Mutating a minibinder against a bacterial metalloprotease

The target was a metalloprotease from Actinacidiphila bryophytorum, or possibly one domain of it. Its binding site combined hydrophobic loop residues, an acidic spot on another loop, arginines on strands and the edge of a helix.

Target sequence: MRIEVTRSGGLAGLTRHAVLDTADHPDAGHLHALAEAALAPSGANRPPYPDGYSYTITTGTATVHCADGDLTPPQRDLIARVLAEGA

Starting binder, 91 residues: PSKVEITLRRLLRSAKRALAARRAGDYMEVYDAAYAIGVFSAIQEKTVFKGHPEIRDHVRKAVERLLRDGNLTAEKIERFIRDVEEALKMQ

Structure prediction before any mutation:
């Protein structure tokens, strides 16, 4: 499974893209669980953090949009993993 | 509040977020924030700070101190926060 994250905005309006492929990944099971939780419907309506980042998380055909100040814990964890490890 | 004050408070908020990231050990976020601070400040030097040379020069020097050797310690970020707070008092 390929997990894509696009991070945009922030203080300087910078954009970053990363893709993490879980094929043959030693932590694939955990990453798949994070992805499922990160893409789950959310009722969170907290105001976004001013000058924070906005994110798009894409797996297969599923896409969610979220932002700093309104990330669920699995969204925050998945974004961090993909941005740190992805290509 | 003035455009200068708004801009300095945006910079302050970003620096405080970088400090929290540094204390949490999120070094990628610290370096990303420092890069964003540098880019943002360079733009404001030529725009919002153009008519305020004392604030412009103070912030430019503070950013230079923050970024000089690439080692973004909590102490350096804390100093940068104080430098921005000082600039807010120059208005």
């Amino acid at each position: 499974m390929r997990i894509e994250v696009t991070r945009s905005g922030g203080l300087a309006g910078l954009t970053r893209h990363a893709v993490l492929d879980t094929a043959d990944h030693p932590d694939a099971g955990h990453l798949h669980a994070l992805a499922e939780a990160a893409l789950a419907p959310s009722g969170a309506n907290r105001p976004p953090y001013p000058d924070g980042y906005s994110y798009t998380i894409t797996t297969g055909t599923a896409t969610v949009h979220c932002a700093d100040g309104d990330l669920t814990p699995p969204q925050r964890d998945l974004i961090a993993r993909v941005l740190a490890e992805g290509a | 509040p003035s455009k200068v004050e708004i801009t300095l408070r945006r910079l302050l908020r970003s620096a405080k977020r970088a400090l929290a990231a540094r204390r949490a050990g999120d070094y990628m976020e610290v370096y990303d924030a420092a890069y964003a601070i540098g880019v943002f400040s360079a733009i404001q030097e030529k725009t919002v700070f153009k008519g305020h040379p004392e604030i412009r020069d103070h912030v430019r020097k503070a950013v230079e101190r923050l970024l000089r050797d690439g080692n973004l310690t909590a102490e350096k970020i804390e100093r940068f926060i104080r430098d921005v707070e000082e600039a807010l008092k120059m208005q």

All structures and binding effects described here were predicted by computer, and none was measured experimentally.

On the starting binder's first helix, R10 and R13 formed salt bridges with target D51. R13 also lay against target Y49 and P50, R17 met Y49 and D68, and S14 rested on L11. On the second helix, E29 paired with target R7, and D32 with R7 and R16. Binder M28 leaned on target R16 and A84, while Y35, V39 and F40 covered target L14, A12 and L11, respectively. Each mutant was built from and compared with the reference, the best design up to that point.

I43K scored above the starting design and became the reference. Neither isoleucine nor lysine at this second-helix position held a lasting contact with the target. Elsewhere, binder R13 left target Y49, and binder E29 lost its salt bridge to R7. The contacts did not explain the gain.

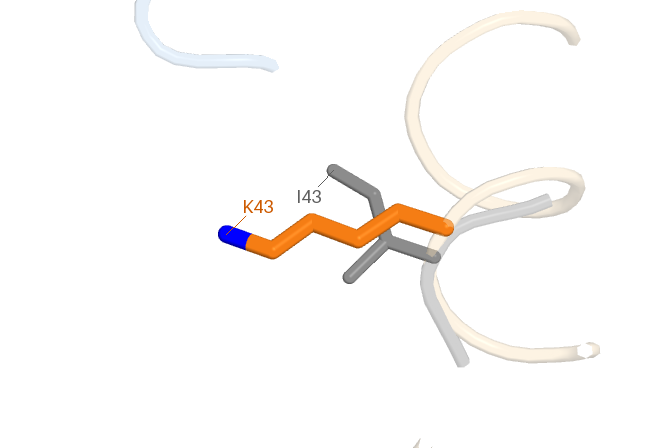
I43K, with the old side chain gray and the new one orange; target residues, blue in close-ups, are too distant to appear here. Only one of the repeated predictions is pictured each time, with dashes for its possible hydrogen bonds; only those that persist from model to model count as bonds in the text.

R17H + A36I + F40M scored far below the reference and could not be placed reliably on the target. Binder R17 had rested on target Y49 and hydrogen-bonded to the backbone of P50, which the shorter histidine might not reach. Binder A36 and F40 both adjoined target L11, so reshaping them may also have spoiled the fit.

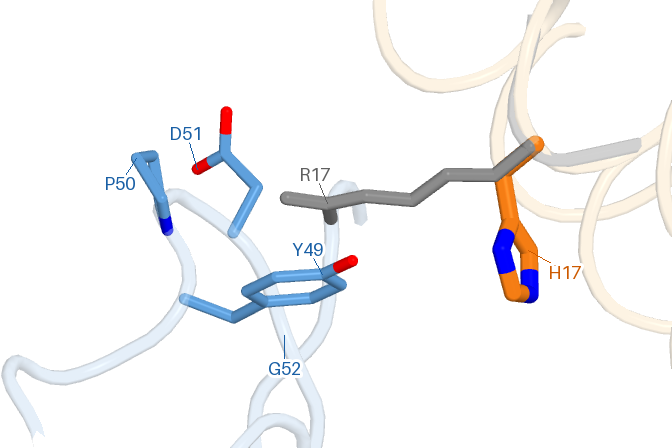
R17H laid onto the reference pose, with target Y49, P50, D51 and G52.

With S14Y + R17G + A36L, the modelled interaction got much weaker, and no dependable binding arrangement emerged. Glycine removed the side chain that had met target Y49 and P50, and it tends to destabilize helices. Tyrosine and leucine replaced small residues that had only grazed target L11, possibly crowding that loop.

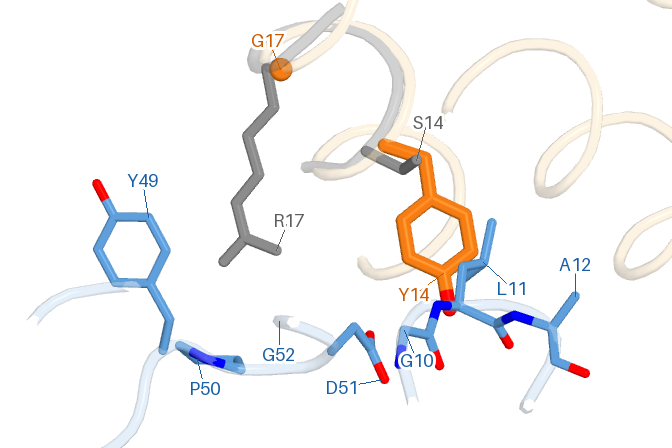
R17G and S14Y laid onto the reference pose, with target G10 to A12 and Y49 to G52.

L11V + A36M + V39W was predicted to bind far more weakly, with its placement uncertain. Binder V39 had sat against target A12, and binder A36 had brushed target L11 and A12, so larger side chains may have lacked room. The binder's own L11 had made only marginal contact.

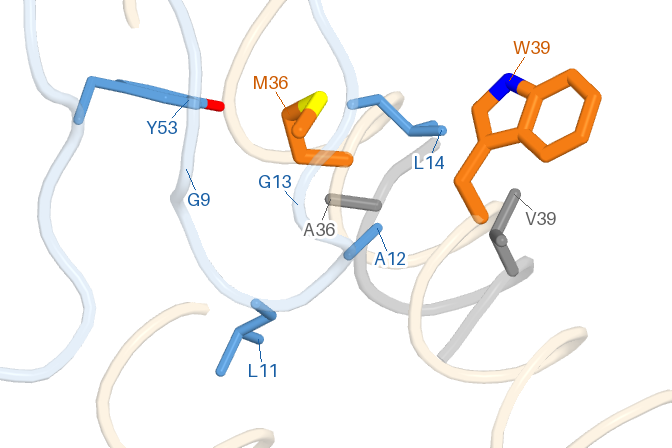
A36M and V39W near target L11, A12, L14 and Y53.

The predicted effect of L11V + E29L + I37M was strongly negative, leaving no trustworthy model of the complex. Binder L11 and I37 had skimmed target L11, and binder E29 had skimmed R7 and Y53. Losing an acid near an arginine may have mattered, but such faint contacts explained little.

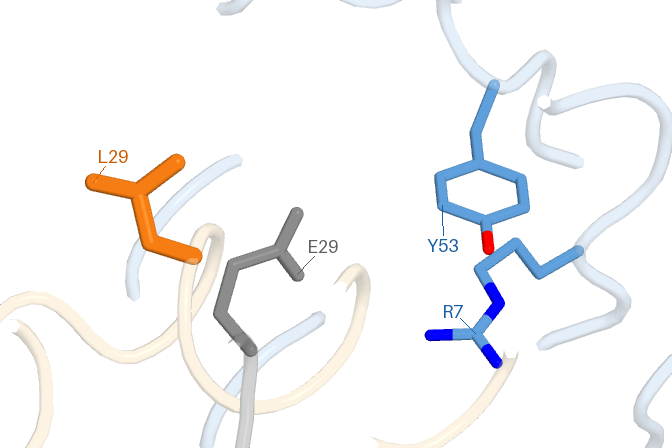
E29L beside target R7 and Y53.

R10F + D32A + I37Y scored far below the reference, without a convincing bound position. Binder R10 had paired with target D51, and binder D32 with target R7 and R16. Neither replacement could form a salt bridge, a plausible cause, although the bulky tyrosine near target L11 could have contributed.

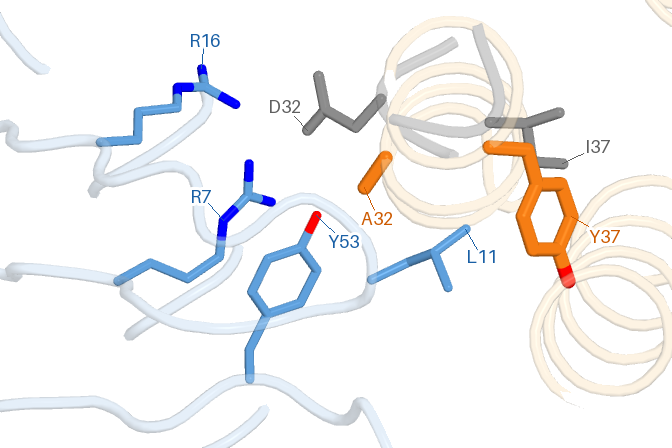
D32A and I37Y laid onto the reference pose, with target R7, L11, R16 and Y53.

S14A + Y35E + L67Q was predicted to bind more tightly, and all three mutations were carried forward. Binder A14 grazed target L11 as serine had, and position 67, on the third helix, remained out of steady contact. Binder E35 kept tyrosine's packing against target L14, presumably through its methylene groups. Its charge might have suited the site's arginines, but no new salt bridge appeared, and no single mutation could be credited.

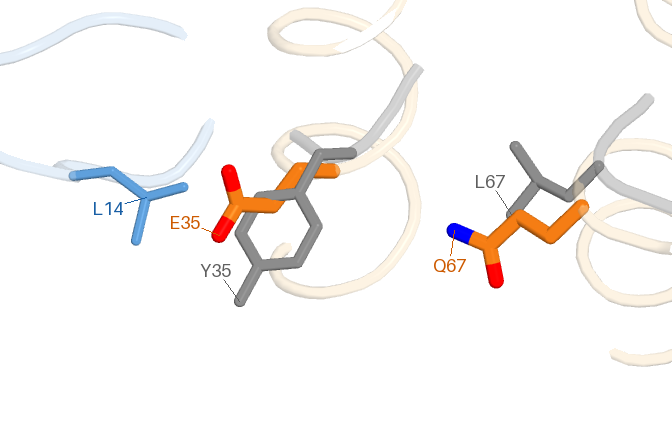
Y35E and L67Q, with target L14.

For P1M + K3E + S41A, the predicted effect was positive, and this mutant became the reference. The positions lay at the binder's N-terminus, in its first helix and in its second helix. None engaged the target consistently before or after. Alanine favors helices more than serine does, but the contacts offered no explanation.

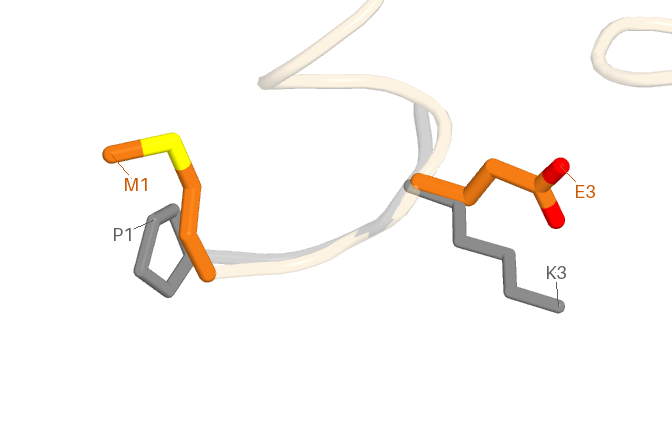
P1M and K3E, with no target residue near enough to draw.

E35R + K43I + V48A made the modelled interaction much weaker. Binder R35 hardly reached target L14, where glutamate had packed, and binder M28 lost its hold on target A84. A positive charge may have been unwelcome at this arginine-bearing site. Position 43 and loop position 48 had no stable target contact, though K43I reversed an earlier favorable mutation.

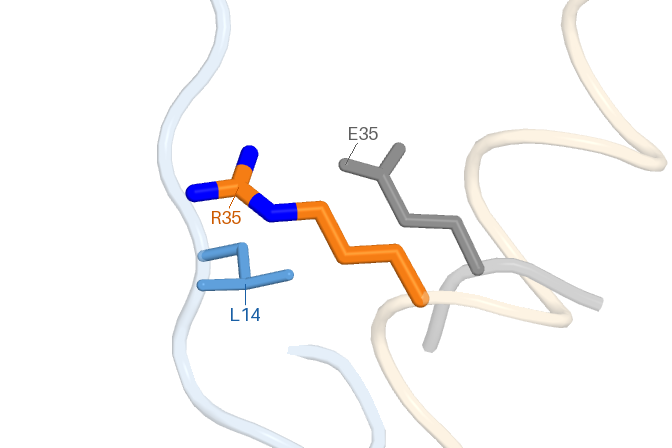
E35R beside target L14.

M28D + E35F + I37V scored below the reference. Binder M28 had nestled against target A84, whereas the short, charged aspartate found no lasting partner. Binder F35 still lay against target L14, and V37 brushed L11 as isoleucine had. The lost methionine packing was therefore a likely, though unisolated, cause.

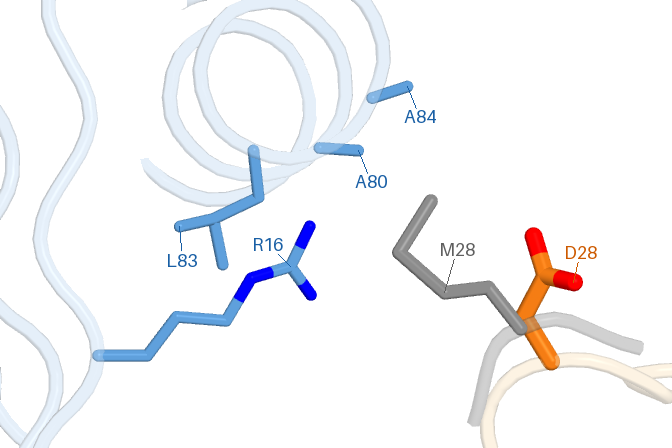
M28D with target R16, A80, L83 and A84.

R13M + M28I + I37L was predicted to bind more weakly. Binder M13 gave up arginine's packing on target P50 and its salt bridge to D51, while L37 stayed marginal. The binder seemed to shift: I28 met target I79, A80 and L83 and made a backbone hydrogen bond to R7. Binder A14 settled on target L11 and binder D26 paired with R76, but binder E29 approached the like-charged target D68. The new contacts apparently did not offset the losses and repulsion.

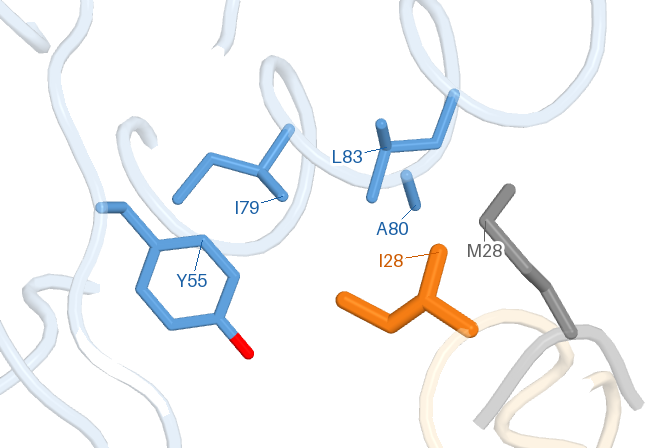
M28I, with the old binder laid onto the new pose, near target Y55, I79, A80 and L83.

R17P + E35P + K43R had a large negative predicted effect. Binder P17 still touched target Y49 but lost the hydrogen bond to P50, P35 scarcely met L14, and M28 left A84. Binder R43 gained a hydrogen bond to the backbone of target A12, and R13 gained packing and a backbone hydrogen bond with Y49. Proline lacks the amide hydrogen that helices rely on, so one in each binding helix probably outweighed those additions.

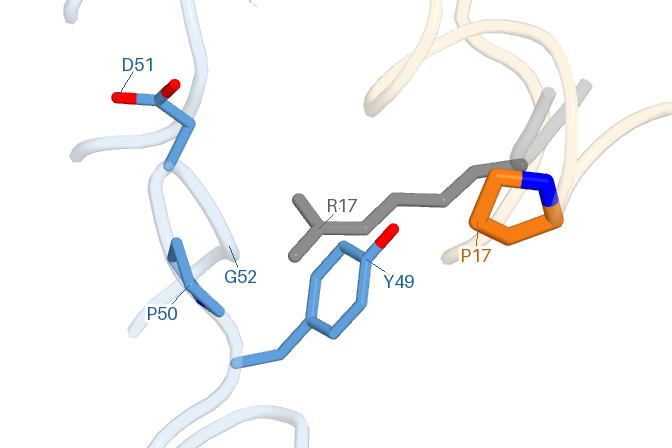
R17P with target Y49, P50, D51 and G52.

With R10M + M28D + I37W, the binder scored far below the reference, and its position was unresolved. The mutations removed the charge that had paired with target D51 and the methionine that had covered target A84. They also put tryptophan beside target L11. Any of these could have been responsible.

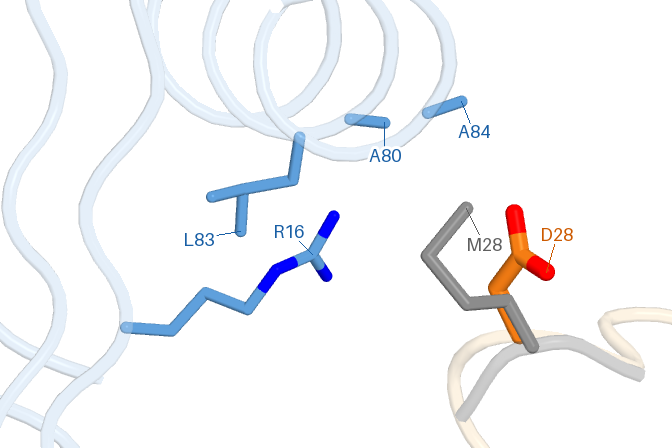
M28D laid onto the reference pose, with target R16, A80, L83 and A84.

R10L + E35F + V39M was predicted to bind much more weakly and gave no reliable complex. Leucine could not replace binder R10's salt bridge to target D51, and methionine may have been too long against target A12. Binder F35 had preserved packing on target L14 in an earlier mutant, making it a less obvious suspect.

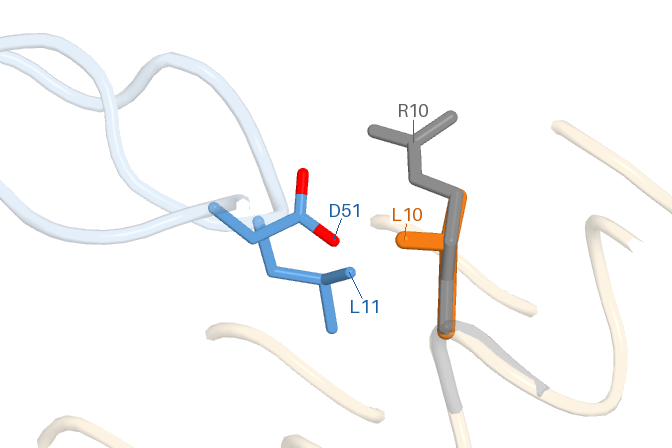
R10L laid onto the reference pose, with target L11 and D51.

For M28K + F40I + K43M, the modelled interaction got far weaker, with no credible binding geometry. Lysine brought charge to the nonpolar contact with target A84, isoleucine replaced the broad ring against target L11, and the previously favorable binder K43 was removed. Their effects could not be separated.

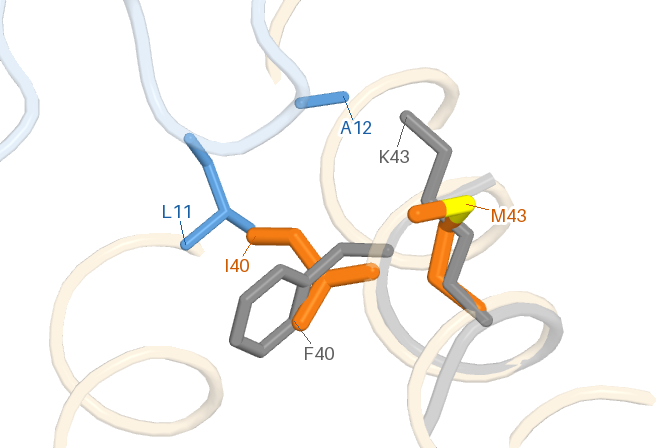
K43M and F40I laid onto the reference pose, with target L11 and A12.

M28E alone scored below the reference. Glutamate formed a salt bridge with target R16 in place of methionine's packing on A84. Exposed charges must shed water to pair, so the bridge was plausibly worth less than the nonpolar contact it replaced.

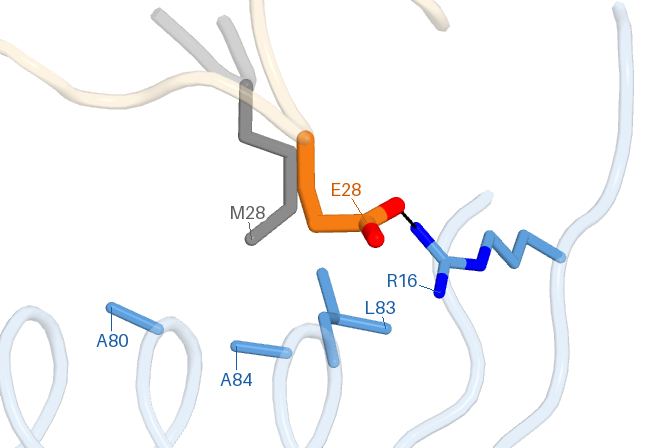
M28E with target R16, A80, L83 and A84.

The best design overall carried P1M + K3E + S14A + Y35E + S41A + I43K + L67Q and was predicted to bind far more tightly than the start, with a confidently modelled interface.

Final sequence: MSEVEITLRRLLRAAKRALAARRAGDYMEVYDAAEAIGVFAAKQEKTVFKGHPEIRDHVRKAVERLQRDGNLTAEKIERFIRDVEEALKMQ

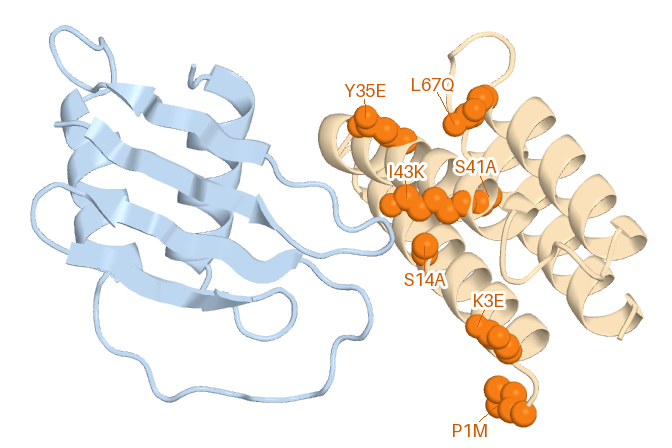
The final complex, with the target pale blue, the binder pale orange and side chains that differ from the start as orange spheres.

For this target, the predictions favored arginines along the binder's first helix: R10 and R13 to pair with target D51, R13 also to cover P50, and R17 to meet Y49 and the P50 backbone. On the second helix, they favored methionine at 28 against target A84, an acid at 32 opposite R7, glutamate at 35 along L14, and hydrophobic V39 and F40 against A12 and L11. Lysine was preferred to isoleucine at binder position 43, despite lacking a steady contact.

The predictions argued against removing the binder's salt-bridging residues, placing charge at 28, adding bulk at 36, 37 or 39, and putting proline or glycine in the binding helices. Only I43K and M28E were tested alone, so the other preferences remained inferences from combined mutations.